# Side-chain recognition between a minibinder and a SPOR domain-containing protein

The target is a SPOR domain-containing protein: MMVAVLMLAGCGAGEPDKPAKVQAPAVAQVAVPQWDVLVAEPKAVSDLTDRLIEHGFPSFVAVRDGKERVLLGPFNSRAEAEEKRAQLAMKMSYAASVVDHPQ

The starting minibinder: PPQSPQEQNQLQYYRNLFQNMAERFQELMKKIKKAKSKKERKKILRILRAILDIMKEILKEMPDEEEFRRLYRYYKKEYRKLARIFRRLRRA

Co-folded model of the target and the binder:
């Protein structure tokens, strides 16, 4: 994942109040089942992300089946993912599906 | 420190969300400097505000992450500077 490197570049040079890179603890992780909400709207990733942000849906971008996709999650229960899918449909009329989060 | 795999995953989830929001914030900060119209700038400011609101909600789930809290305060200060500038320029 290249995302963490970008935070390092943003923190270093000219802003004394800007904190250093924040990283996850180095604790061994055990894989547990998680779920995502895969957004099915045919919009550019940046436009889709901004629209989701405006409605209070933080999201992430991941490559699924060779394409960049916008997702909500991961959620620790399928029920939580389904609730978010339903909220997305209700608030924005966006089509989405609950899928397994790849480990 | 988190005590269970579920707690570790939940904390990492919120950290990743915060980092994604911070990246989008920085991208939009660059974009607003290049914006050609008041309409585009107003839209970008609205999205920047929404990002700060999301970051604040994420921080509620990360009460012990002072470094993320400092980063939020930094972005909030940057947003306030931009909003003041564009308020002065939005005459009429």

All structures and binding outcomes here are in silico predictions, not measurements.

## The helical face around target I53

Round 1 substitutes N20L, M21H, I51W and L71V in the starting binder, the initial template, and the predicted effect is strongly negative. The template's M21 (helix 1) and I51 (helix 2) both rest against target I53. The variant cannot be placed confidently; polar histidine and bulky tryptophan may suit that aliphatic surface poorly.

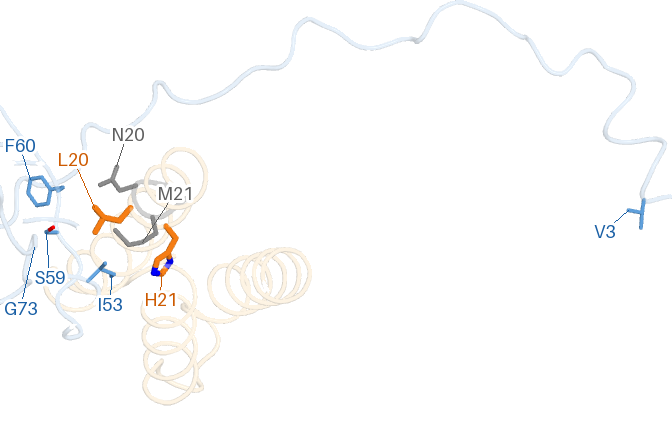
N20L and M21H near target I53, S59 and F60, with old side chains gray, new ones orange and target residues blue. The close-ups each come from a single predicted structure, whose polar contacts are dashed; some don't hold up in repeat predictions, and the text doesn't count them.

With I47M, I54S, F68Y and L71I in round 2, the modelled interaction gets much weaker. On binder helix 2, I47 lies against target D50, I53 and E54, and I54 covers target I53, G56 and P58. No reliable pose remains, perhaps because serine gives up too much nonpolar surface.

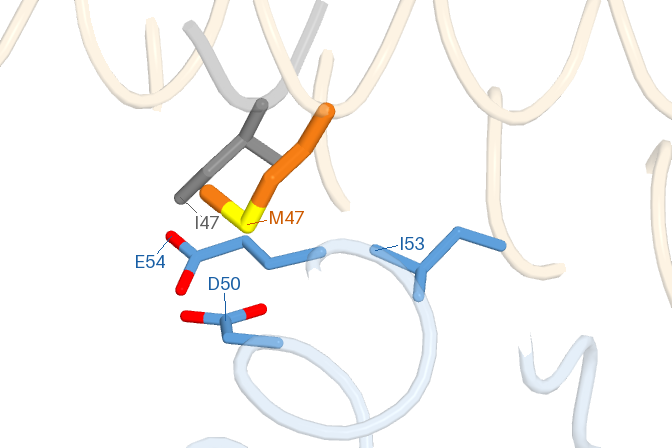
I47M beside target D50, I53 and E54.

Round 3 combines A22F, I47T, A50I and L71I, with a sharply negative predicted effect. The binder's small A50 sits directly against target I53, where isoleucine could crowd the fit, while threonine makes position 47 more polar. With the pose uncertain, both explanations are tentative.

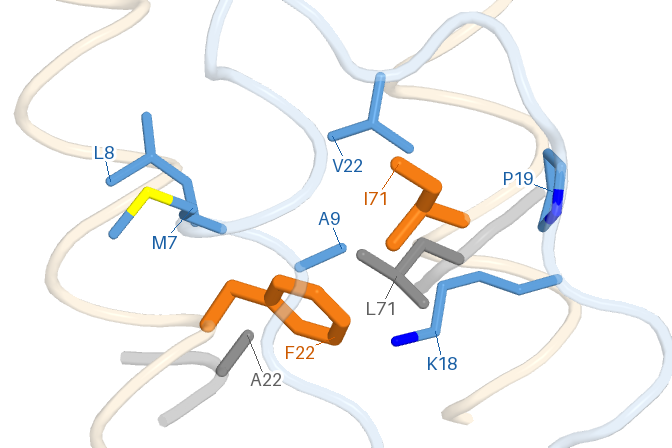
L71I and A22F with target M7, L8, P19 and V22.

Q19L, R24V, L28F and R46G, in round 4, make the modelled interaction far weaker. The template pairs R24 with target D50 and R46 with target E54, and its Q19 hydrogen-bonds to the target's V22 backbone. None of the replacements can supply those bonds, which may explain why no convincing complex forms.

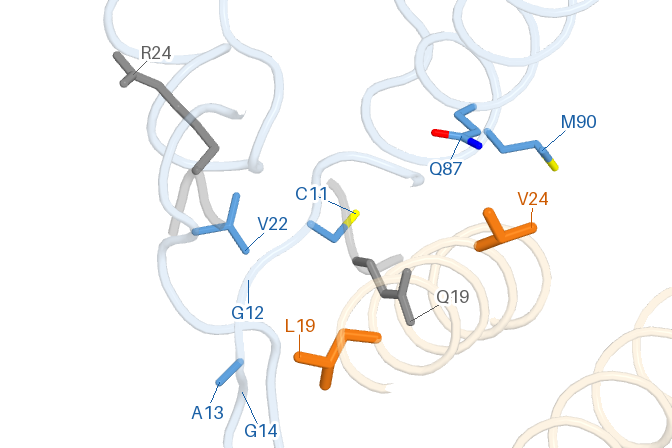
Q19L and R24V with target C11, G14, V22 and Q87.

## Helix 1, from target V32 to D50

Round 5 introduces N9R, F68Y and Y79R, and the predicted effect is roughly neutral. In a shifted pose, binder R9 packs against target V32, which asparagine only grazed, while Y68 loses the phenylalanine's contact with target V22. Gain and loss may cancel, and the template stays.

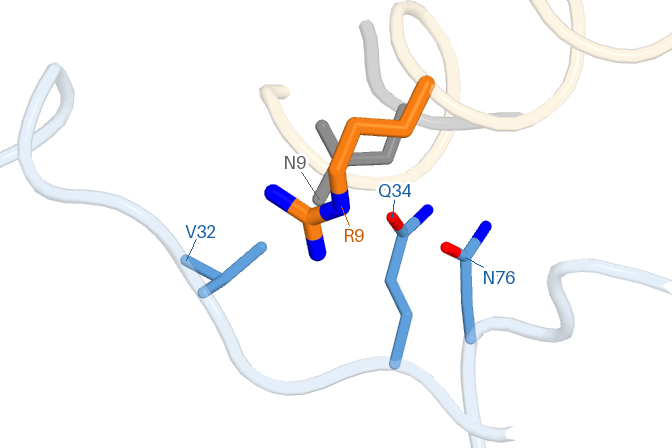
N9R near target V32, Q34 and N76, with the old binder overlaid on the new pose.

After L17Q, R24Y, L28E and L71H in round 6, the modelled interaction is essentially unchanged. Binder Y24 replaces the salt bridge with hydrogen bonds to target T49 and D50 and packing on target I53. These may offset Q17's looser contact with target P58 and the like charge that E28 brings near target D50. The substitutions are not kept.

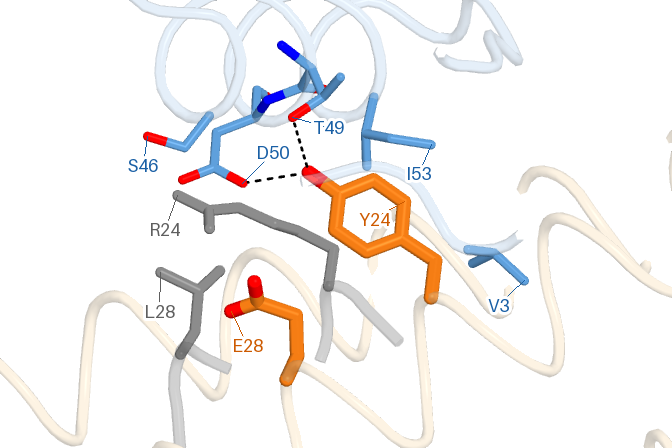
R24Y and L28E beside target T49, D50 and I53.

Round 7 brings Y13M, Q26R, L28K and R84A; the predicted effect is positive, and this becomes the template. Where leucine hardly reached target D50, binder K28 forms a salt bridge, while R24 leaves that carboxylate for target I53. Binder M13 keeps the tyrosine's contact with target P74, and positions 26 and 84 make no steady contact. The new charge pair is a plausible contributor, though it is not tested alone.

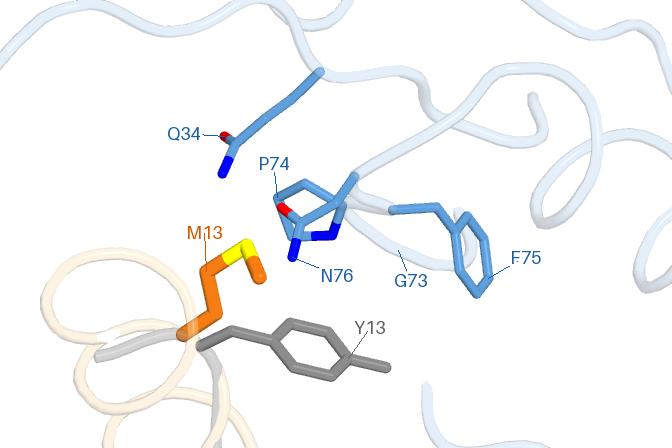
Y13M near target P74, F75 and N76.

The modelled interaction weakens greatly under round 8's P5K, M13F and K28I. Isoleucine cannot continue the binder lysine's salt bridge to target D50, and phenylalanine is stiffer than the methionine lying on target P74. The former seems the likelier problem, since the starting design accommodates a ring at 13, but no trustworthy pose is available to check.

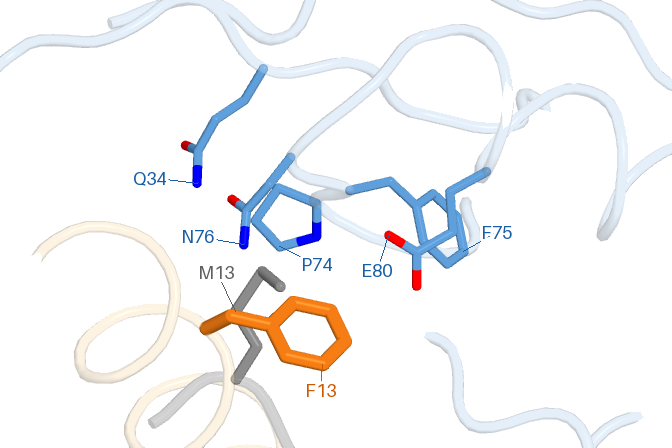
M13F near target P74, F75 and N76.

For Q6R, R24K, K28L and R46S in round 9, the predicted effect is negative. Binder L28 loses target D50, and S46 only brushes target E54. As the pose shifts, binder K24 and K43 take over those respective carboxylates, so the loss of charge pairs alone does not explain the decline.

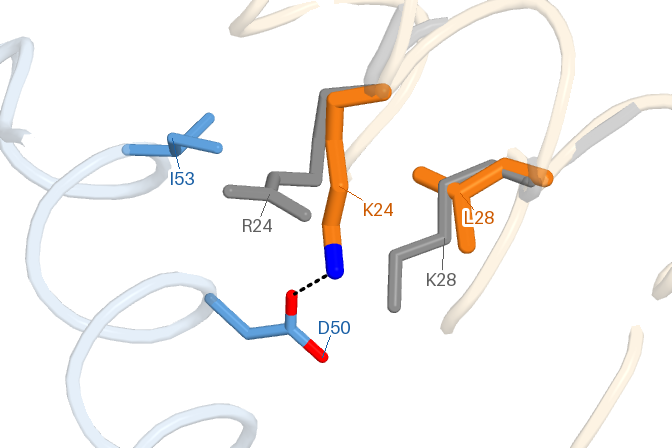
R24K and K28L near target D50 and I53, with the old binder overlaid on the new pose.

## Helix 2 and the target's G56–P58 loop

Round 10 makes N9T, K28R, I47L and I54F, and the modelled interaction becomes much weaker. Binder R28 keeps the bridge to target D50 and adds hydrogen bonds, while F54 extends its packing to target F57. However, the binder moves, parting its R46 from target E54 and its A50 from target I53. The larger ring may gain local contact at its neighbours' expense.

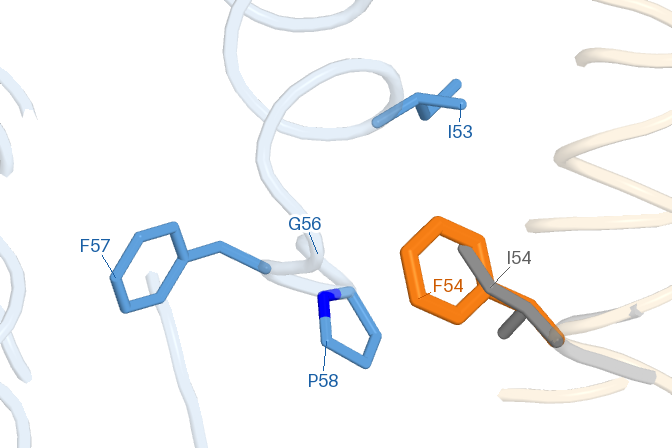
I54F against target I53, G56, F57 and P58, with the old binder overlaid on the new pose.

Q19E, I47V and K77E have a positive predicted effect in round 11 and enter the template. Binder V47, one carbon smaller than isoleucine but still β-branched, stays against target D50 and E54. E19 makes only glancing contacts and E77 no steady ones. The pose adjusts, bringing binder L17 onto target P58 and Y74 onto target E15, so the benefit may lie in overall seating.

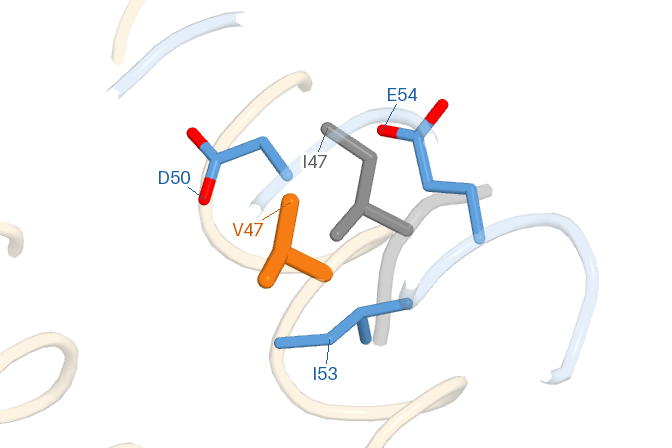
I47V beside target D50, I53 and E54.

In round 12, R24I, I54S and Y74F leave the modelled interaction far weaker. Binder I24 still meets target I53, but S54 retains only a slight touch on target P58, abandoning target I53 and G56. On helix 3, F74 loses the tyrosine's hydrogen bond to the target's E15 backbone. Both losses could matter, and serine again seems too small and polar for position 54.

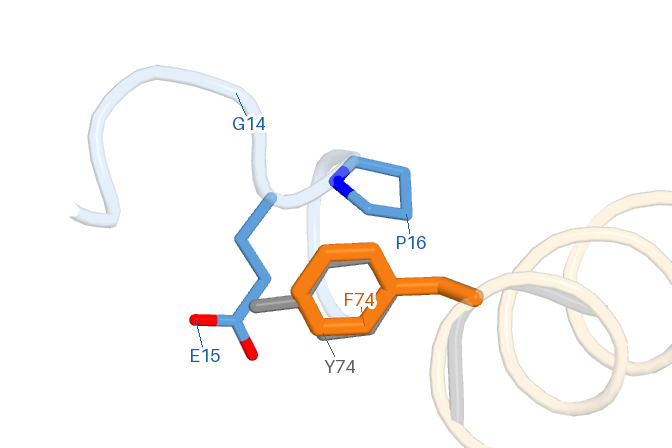
Y74F near target G14, E15 and P16, with the old binder overlaid on the new pose.

The predicted effect of round 13's M21Q, R46K, I54Y and F68I is heavily negative. Binder Q21 trades packing on target P58 for a hydrogen bond to the target's S59 backbone, and K46 makes no steady contact. Binder Y54 keeps only target P58, while R24 and I51 also leave target I53. Uncovering that hydrophobic side chain is a likely cost.

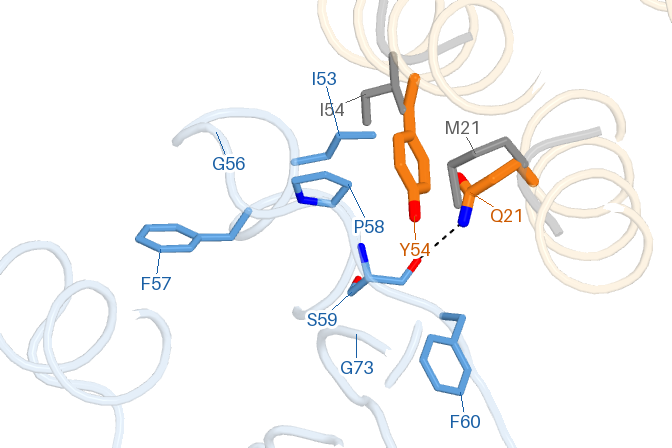
I54Y and M21Q around target I53, P58, S59 and F60.

## The target's P74 loop and I53 helix

Round 14 applies Q12N, N16T, E27Q and E65S; the modelled interaction gets stronger, and all four join the template. Only binder T16 gains a steady contact, packing on target P74, perhaps helped by the methyl group asparagine lacks. In the shifted pose, binder M13 also meets target P74, L17 moves from target P58 to G73, and M21 reaches target I53. Better nonpolar coverage may outweigh binder Y74's lost contact with target E15.

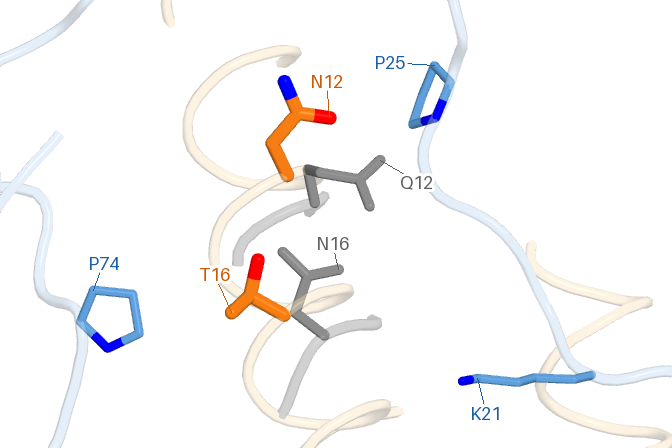
Q12N and N16T with target K21, P25 and P74.

With M13R, I54Y and F68Y, round 15 has a negative predicted effect. Binder M13 spreads across target P74, F75 and N76, whereas R13 offers a hydrogen bond to the target's P74 backbone. Binder Y54 again holds only target P58, and Y68 makes no steady contact. The new polar bonding apparently fails to repay the lost packing.

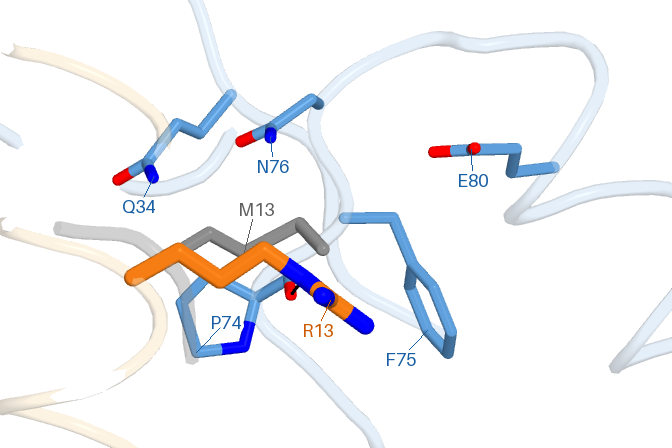
M13R near target P74, F75 and N76.

R15M, V47A, I51E and E67R weaken the modelled interaction drastically in round 16, leaving no dependable pose. Alanine shrinks the binder surface facing target D50 and E54, while glutamate puts a charge against target I53, close to those same acids. These seem likelier causes than positions 15 and 67, which have no steady contact in the template.

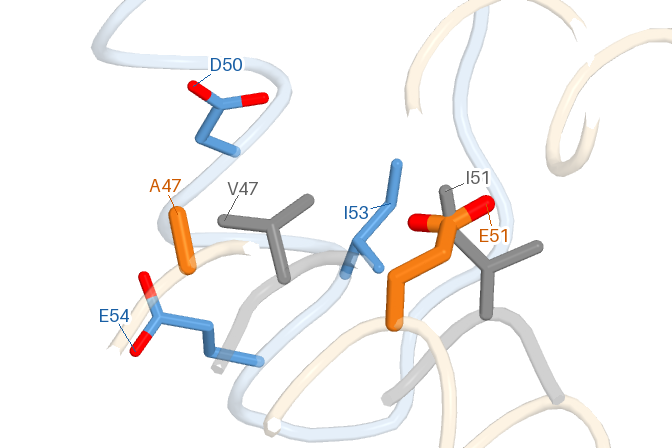
V47A and I51E near target D50, I53 and E54, with the variant overlaid on the earlier pose.

## The interface as a whole

The best design comes from round 14 and carries the substitutions of rounds 7, 11 and 14. Its interface is confidently modelled, and its predicted interaction is far stronger than the starting binder's.

Its sequence: PPQSPQEQNQLNMYRTLFENMAERFRQKMKKIKKAKSKKERKKILRVLRAILDIMKEILKEMPDSEEFRRLYRYYKEEYRKLAAIFRRLRRA

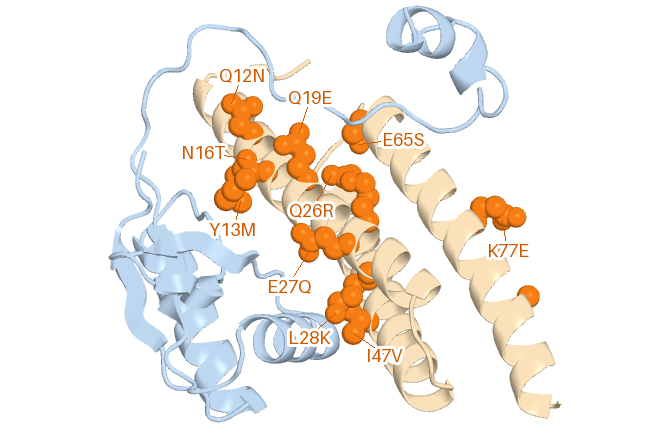
The final complex, with the target pale blue, the binder pale orange and side chains that differ from the start as orange spheres.

Because substitutions always come in groups, preferences at single positions are inferences. The predictions favor a nonpolar core over target I53, G56 and P58, built from binder M21, a small A50, and branched I51 and I54, with compact V47 alongside. At the acidic rim they favor basic side chains: binder R24 and K28 for target D50, K43 for target D47 and R46 for target E54. Along the target's G73–N76 loop, they favor packing by binder M13, T16 and L17, with N9 and Q10 hydrogen-bonding to target N76.

The predictions argue against serine or aromatic rings at binder position 54, bulk or charge at 51, polar replacements at 21, arginine at 13 and a return to hydrophobic residues at 28. Above all, they favor keeping target I53 covered, even when another pose offers extra hydrogen bonds.